# Designing a nanobody against FliT

The target is the flagella biosynthesis regulatory protein FliT, from Erwiniaceae.

Target sequence: MSHLPHVFETYQHLLSLSQNMLRLANDGEWDALIATEVDYVSAVEKMALVTQKHSLSDRTLQQIRPVLRHLIDNETEVKRLLQQRQDELSRLIAGSTTQRNVLHAYGNLSGQLLMPHDHN

Starting nanobody, numbered sequentially along the chain: QVQLVESGGGLVQAGGSLRLSCAVSGRTSDIHAIGWFRQAPGKEREFVATIYESLGLILYADSVKGRFTISRDTAKNMVFLQMNSLKIEDTALYYCAVEVYGSKSGGDNGDDFDYWGQGTQVTVSS

Folding the sequences together gives this model.
């Protein structure tokens, strides 16, 4: 019984979302990035369940490890671009209550888009 | 800069159990993947188990599934590999390794992990 087409399909979908989010972040389309975040988080959860549910061979695992690295590289760059945006807004608004609300929203988005990251 | 020190290796009879530990120090907040690899004499280093923190994913090599368990104690900066039902073919030098955010892996680095420990020997006898 082969589960390979379903597994690869799941990873390819996730990679497509990740690449689109990176493009949106590079283009400064922040509202569209936020709108895409729900799909990305859901796709990561599905990928993790599919990977753990199936008994994948070592060869298959070797094939998906480069995809995992690519996803993480994209997450890293999206986080970097979001941090740059937060820093820019902080300098422009300087200490206002509005600035604190905006920075909080961007900080929450960064955590949601790239999966809950335990900073503990 | 991350430093890794493995311990817990030794000689064990086939069918036995052993628990490896990896003490992690330095800039640990940048770690997004941590895992165990092994190398037997005359063989290439092979993947054993990895935790991908940012993805909530744990992977095991097919040869160790159901027998080995990787775990992490983030508060103590420790990573463990519980090895049960050991076989003679599990004999190898076991390495702890980490991958950090923002690293640039070269195309000739087969494993893409950034920092490696010096290894701890596991020898399984019949």
């Amino acid at each position: 019984m082969s589960h390979l087409p379903h597994v690869f399909e799941t990873y390819q979908h996730l990679l497509s979302l990740s690449q689109n989010m990176l493009r949106l972040a590079n283009d400064g389309e922040w509202d569209a990035l936020i709108a895409t975040e729900v799909d990305y988080v859901s796709a990561v959860e599905k990928m993790a369940l599919v990977t753990q549910k199936h008994s994948l061979s070592d060869r298959t695992l070797q094939q998906i490890r480069p995809v995992l690295r690519h996803l993480i590289d994209n997450e890293t760059e999206v986080k970097r671009l979001l941090q740059q945006r937060q820093d820019e807004l902080s300098r422009l608004i300087a200490g206002s209550t509005t600035q604190r609300n905006v920075l909080h929203a961007y900080g929450n988005l960064s955590g949601q888009l790239l999966m809950p990251h335990d900073h503990n | 800069q991350v430093q890794l020190v493995e311990s817990g290796g030794g000689l064990v009879q086939a069918g036995g159990s052993l628990r490896l530990s990896c003490a992690v120090s330095g800039r640990t907040s940048d770690i997004h993947a941590i895992g165990w690899f092994r190398q037997a004499p005359g063989k290439e280093r092979e993947f054993v188990a990895t935790i991908y923190e940012s993805l909530g994913l744990i992977l095991y090599a097919d040869s160790v599934k159901g027998r080995f368990t990787i775990s992490r104690d983030t508060a103590k900066n420790m990573v463990f590999l519980q090895m049960n039902s050991l076989k003679i073919e599990d004999t190898a030098l076991y390495y702890c390794a980490v991958e950090v955010y923002g690293s640039k892996s070269g195309g000739d680095n087969g494993d893409d992990f950034d920092y490696w420990g010096q290894g701890t020997q596991v020898t399984v006898s019949s």

All structures and effects described here come from computational prediction and assessment of the binding interface, not from measurement.

## CDR1 and the base of CDR3

The first design carries H32→K in the nanobody's CDR1, and the modelled interface improves. The histidine rests against target I72. Lysine keeps that contact and adds a salt bridge to the neighbouring D73. The side chain suits such a spot, since its methylene groups can lie along a hydrophobic residue while its charged tip reaches a carboxylate. That pairing probably accounts for the gain, even though binder D111 loses a backbone hydrogen bond to target R65. This design becomes the baseline.

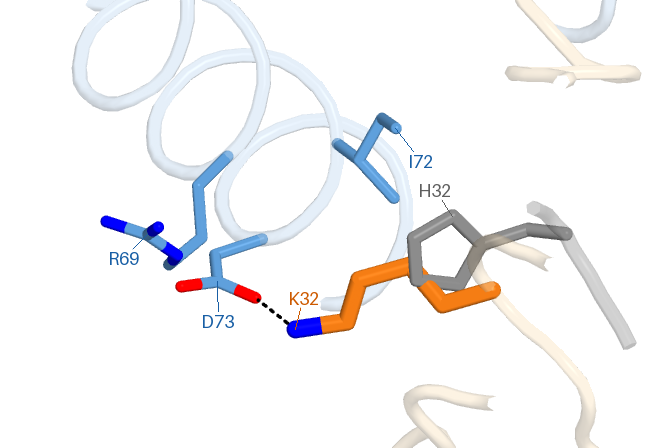
H32→K beside target R69, I72 and D73, with the old side chain in gray, the new one in orange and the target's residues in blue. These views use one predicted model apiece and draw its polar contacts as dashes; only those that persist from model to model count as bonds in the text.

F113→T, in CDR3, is predicted to be tolerated, with essentially no change from the baseline. The phenylalanine only grazes target R65, and threonine makes no consistent contact with FliT. Elsewhere, framework F37 settles against R65, and binder K65 forms hydrogen bonds to the backbone of target Q52 and H54, without net benefit. The ring at 113 seems to contribute little to the interface, but replacing it offers no advantage, so F113 stays.

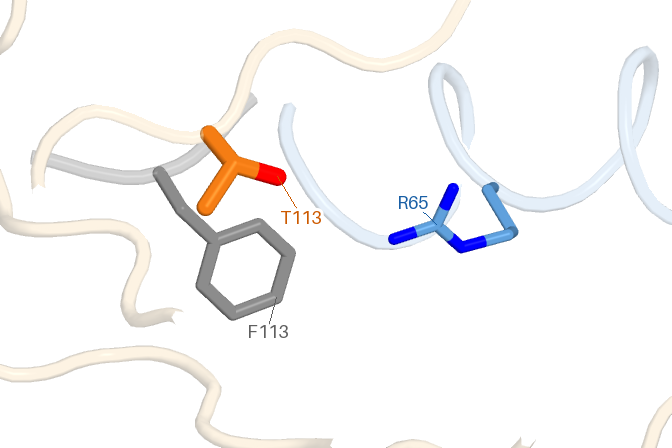
F113→T, shown with target R65.

## The tip of CDR2

With L55→W, the modelled interaction gets weaker. The CDR2 leucine sits on a hydrophobic patch formed by target M47, L68 and I72. Tryptophan retains those partners, spreads to V44, L71 and E75, and forms a hydrogen bond to E75. Meanwhile binder S54 loses its own hydrogen bond to that glutamate. Touching more of the target is evidently not enough. The bulky indole may fit the patch less comfortably, and its polar contact simply replaces an existing one.

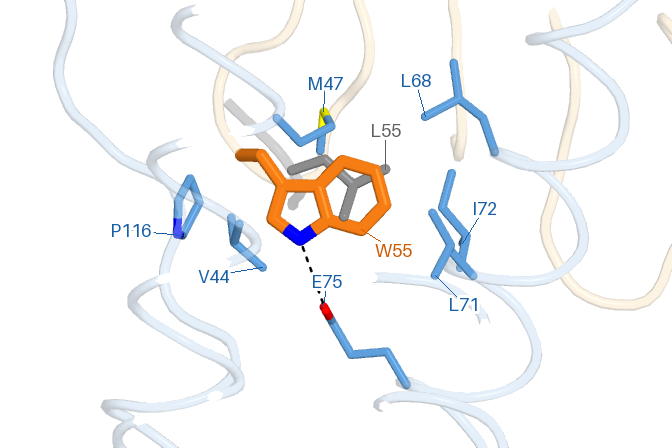
L55→W among target V44, M47, L68, L71, I72 and E75.

L55→H is expected to reduce affinity sharply. The prediction no longer settles on a reliable binding arrangement, so I cannot assign contacts to the histidine. A polar imidazole is plausibly a poor replacement for leucine against the greasy side chains of target M47, L68 and I72. The baseline keeps L55.

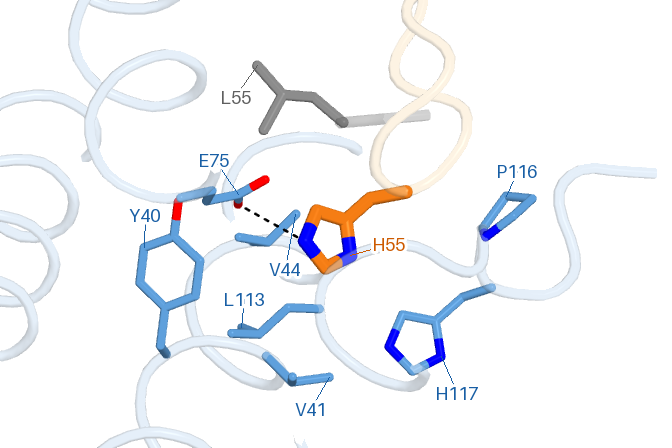
L55→H, with target Y40, V41, V44 and E75 among the residues drawn.

Next door, S54→N is predicted to diminish binding. The serine hydroxyl forms a hydrogen bond to target E75, whereas asparagine only brushes E75, L114 and M115. Binder I58 picks up a backbone hydrogen bond to target Q52, but this does not make up the difference. Asparagine can donate hydrogen bonds too, so the likely problem is geometry, with the longer side chain putting its donor in the wrong place. S54 is retained.

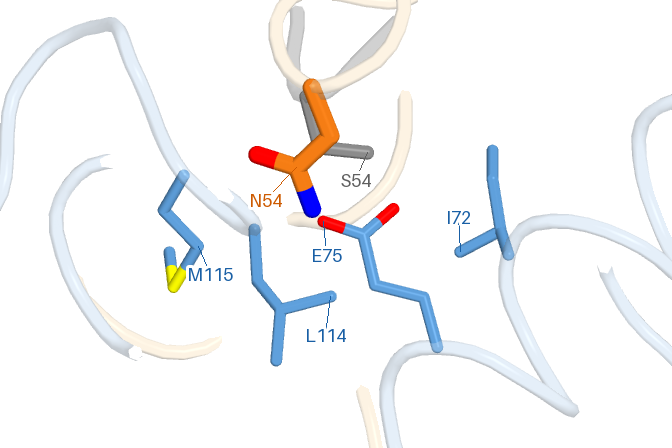
S54→N near target I72, E75, L114 and M115.

## CDR2 and CDR3 together

The next design combines G56→L + E99→M, and the modelled interaction gets stronger. In CDR2, glycine makes only glancing contact with target A48 and Q52, while leucine supplies a side chain that lies against V44 and E45. In CDR3, glutamate both leans on target R69 and forms a salt bridge with it. Methionine gives up the charge pair but stays against the arginine, whose long aliphatic stem is a reasonable partner for it.

The surroundings adjust as well. Binder L55 reaches target L71, Y101 forms a hydrogen bond to target E77, and D112 makes a backbone hydrogen bond to R69, while the salt bridge from K32 to target D73 disappears. Added hydrophobic burial is a plausible explanation for the gain, but neither substitution is tested alone, so I cannot divide the credit. Both enter the baseline.

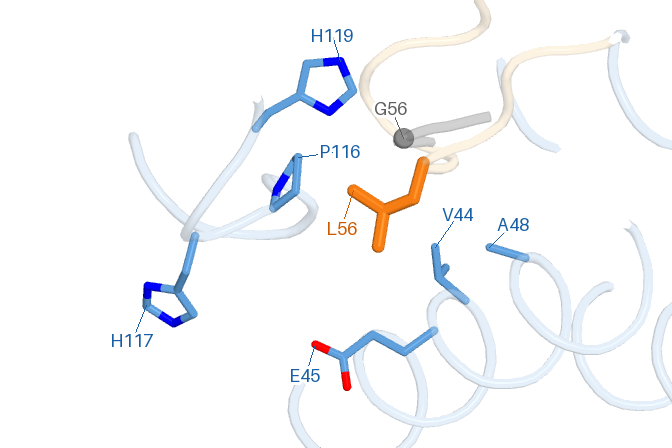
G56→L, with target V44, E45 and A48 among the residues drawn.

## The CDR2 strands and the hydrophobic patch

Y52→F + L59→V is predicted to be severely damaging. In the baseline, these CDR2 residues contact target L68 and L61, respectively. Both substitutions look conservative, one removing a hydroxyl and the other shortening a hydrophobic side chain, yet the nanobody can no longer be placed on FliT with confidence. This design cannot tell us whether one change or their combination is responsible, and neither is kept.

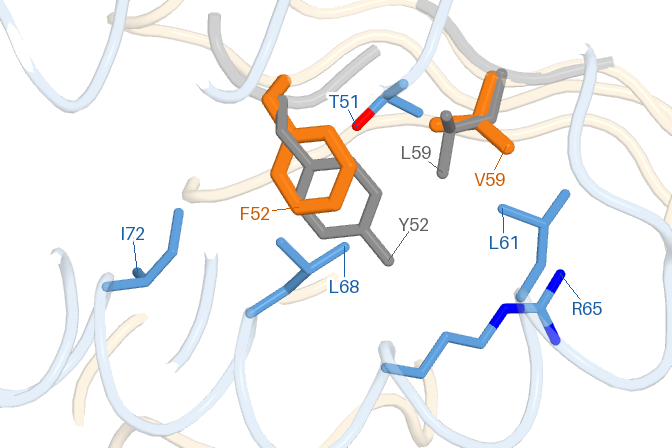
Y52→F + L59→V laid onto the earlier design's pose, with target T51, L61, R65, L68 and I72.

The modelled interface deteriorates badly with L57→E. This CDR2 leucine nestles among target M47, A48, T51 and L68, a largely nonpolar setting. Glutamate still touches M47 and T51 and finds hydrogen bonds to Y11 and T51, but it leaves A48 and L68, and the whole nanobody shifts. Over in CDR3, Y101 loses its hydrogen bond to target E77, and D114 loses its salt bridge to R69. The new hydrogen bonds probably cannot repay the cost of taking a carboxylate out of water and disturbing the fit. L57 stays.

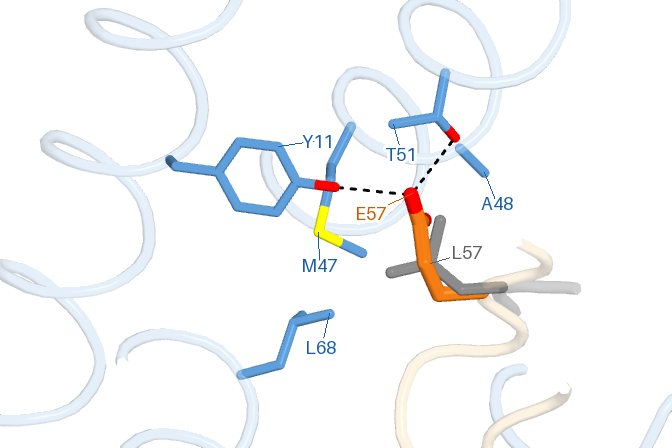
L57→E among target Y11, M47, A48, T51 and L68.

L55→I is expected to cause a large drop in affinity. In the current baseline the leucine contacts target L68, L71 and I72, of which isoleucine holds only I72. Its neighbour, binder L56, also comes away from target V44 and E45. Framework D62 gains a hydrogen bond to target S55 and no longer sits near the like charge of D58, but these changes do not rescue the design.

Isoleucine is as large and as hydrophobic as leucine, but it branches closer to the backbone. Taken with tryptophan and histidine, it suggests that position 55 needs leucine's particular shape as well as its nonpolar character.

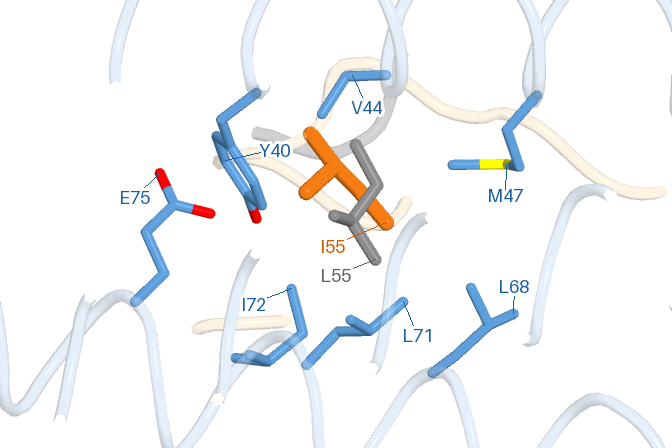
L55→I, with target V44, M47, L68, L71 and I72 among the residues drawn.

Y52→D is predicted to diminish binding greatly, and it yields no dependable model of the complex. The tyrosine ring lies against target L68. Aspartate is much shorter and would bring a charge close to that leucine, which is a likely reason for the loss.

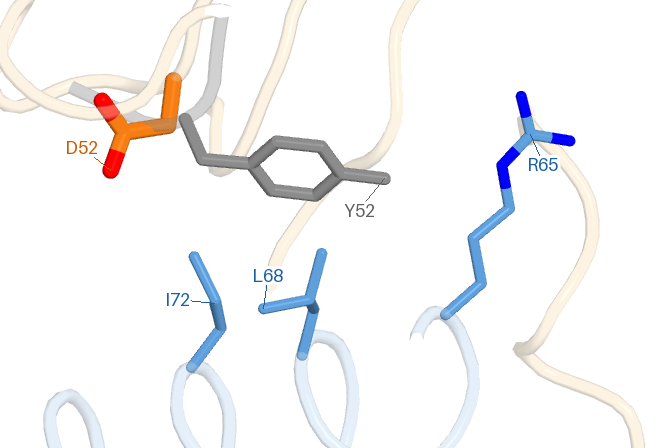
Y52→D laid onto the earlier design's pose, with target R65, L68 and I72.

With Y52→M, the modelled interaction again becomes far weaker, and the nanobody's placement is uncertain. Methionine ought to be chemically compatible with target L68, so a nonpolar side chain is apparently not sufficient here. A flexible chain may be unable to stand in for a flat, rigid ring.

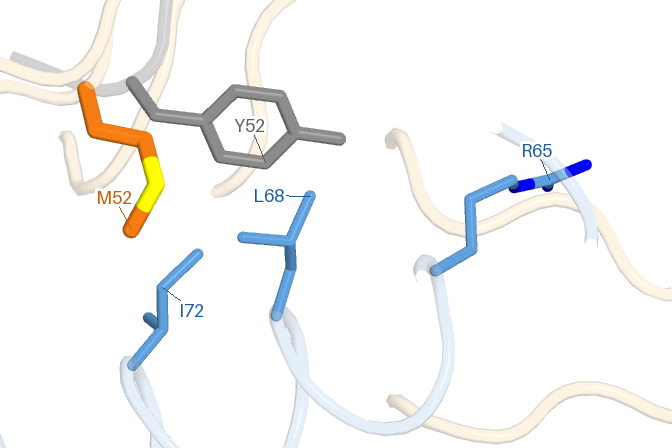
Y52→M beside target R65, L68 and I72.

Y52→W is also predicted to be very damaging, with no trustworthy bound structure to inspect. Tryptophan preserves aromatic character, but its wider ring system may not fit the space tyrosine occupies beside target L68. The baseline keeps Y52.

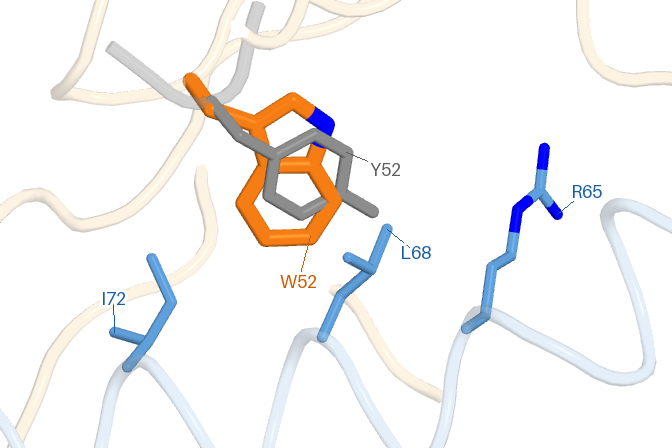
Y52→W laid onto the earlier design's pose, with target R65, L68 and I72.

## CDR3 along the target helix

Y101→P is predicted to boost binding. The tyrosine lies against target D73 and T76 and forms a hydrogen bond to E77. Proline gives up D73 and E77, keeps T76 and adds a hydrophobic contact with I72. Around target R65, binder D112 gains a salt bridge, and framework F37 takes over the contact previously made by F47.

Proline's compact, nonpolar ring suits the surface of I72 and T76, and its restricted backbone may help hold CDR3 in a favorable conformation. The stiffening is an inference, since the contacts cannot demonstrate it. P101 joins the baseline.

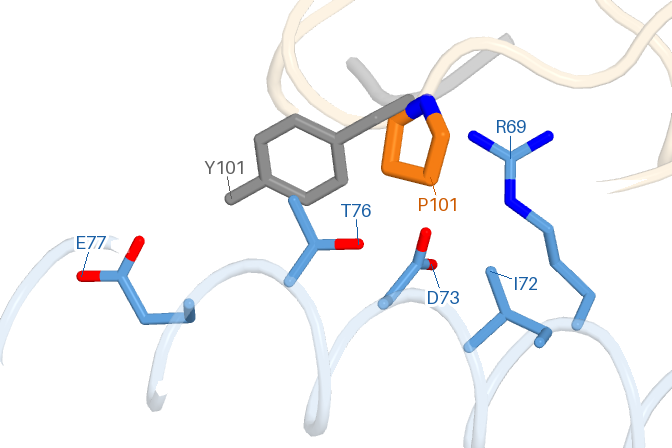
Y101→P near target R69, I72, D73, T76 and E77.

## CDR2 beside target L61 and L68

Y52→F, now on its own, is expected to reduce affinity. Phenylalanine keeps the contact with target L68 and adds I72. Binder F47 returns to target R65, L55 reaches V44, and D62 moves clear of the like charge on target D58, while binder L56 loses E45.

These contacts do not readily explain the decline, particularly as the tyrosine shows no hydrogen bond to FliT. Its hydroxyl might support the nanobody's own loop structure. The setback is milder than with the other replacements at 52, consistent with a preference for a ring of this size, although the baseline has changed since those designs. Y52 remains.

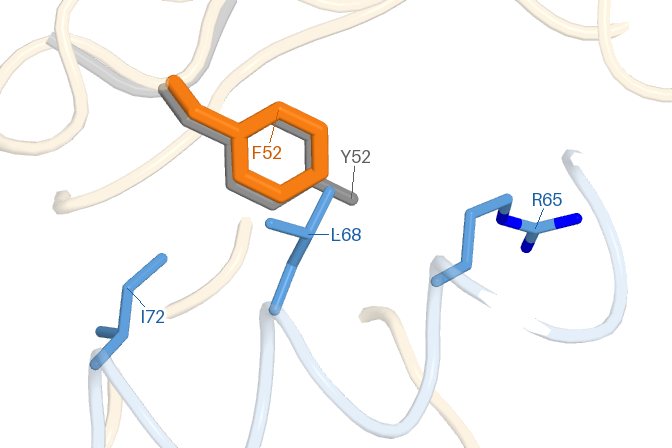
Y52→F beside target R65, L68 and I72.

With L59→Y, the modelled interface deteriorates markedly. The leucine contacts target L61. Tyrosine keeps that partner, extends to T51 and L68 and forms a hydrogen bond to Y11, while binder K65 gains one to the backbone of target S55. However, binder L57 loses target L68, binder L56 loses E45, and F37 loses R65. The larger ring seems to win its contacts by displacing well-seated neighbours, so L59 is kept.

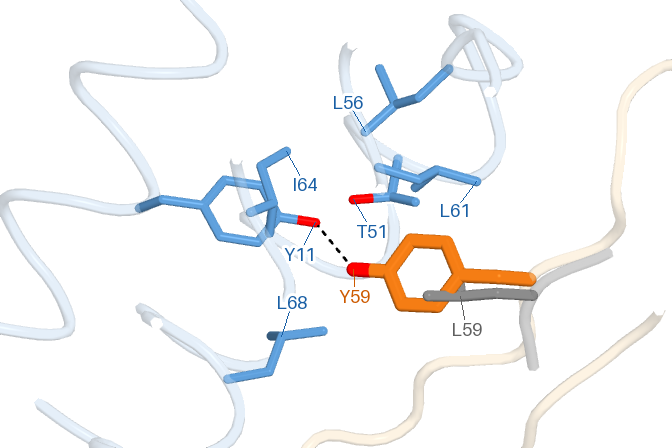
L59→Y among target Y11, T51, L56, L61, I64 and L68.

## What FliT asks of a binder

The best design overall carries H32→K + G56→L + E99→M + Y101→P. Its modelled interface is much better than that of the starting nanobody and is predicted with confidence.

Final sequence: QVQLVESGGGLVQAGGSLRLSCAVSGRTSDIKAIGWFRQAPGKEREFVATIYESLLLILYADSVKGRFTISRDTAKNMVFLQMNSLKIEDTALYYCAVMVPGSKSGGDNGDDFDYWGQGTQVTVSS

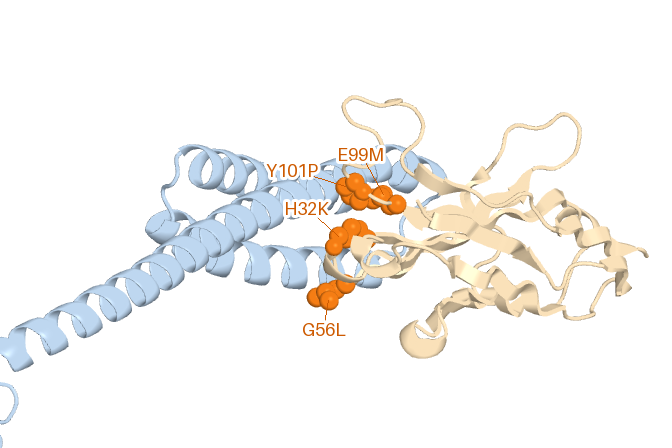
The whole final complex, with the target in pale blue, the binder in pale orange and the side chains that differ from the start as orange spheres.

The predictions favor a closely fitted hydrophobic CDR2 against FliT's helices. Binder L55 covers target M47, L68, L71 and I72, and L57 covers M47, A48, T51 and L68. Y52 rests on L68, while L59 joins framework F47 at L61. Every replacement tried at 52, 55, 57 and 59 fares worse in the models, although valine at 59 is tested only in a pair. Leucine at 56 extends the interface to target V44 and E45, and it is favored together with methionine at 99, which lies against R69 and I72.

Around this core, the models prefer a small hydrogen-bond donor at 54 for target E75, and proline at 101 against I72 and T76. Lysine is favored over histidine at 32, where it keeps its contact with I72 even though its salt bridge does not persist. Target R65 and R69 pair with the acidic binder residues D112 and D114, respectively, and F37 also leans on R65, though none of these binder positions is varied.

The predictions argue against putting charged or polar side chains in place of the core leucines, enlarging those leucines to aromatics, or assuming that a conservative swap is harmless. On this surface, new contacts and hydrogen bonds appear to be worth little if they disturb the existing hydrophobic fit.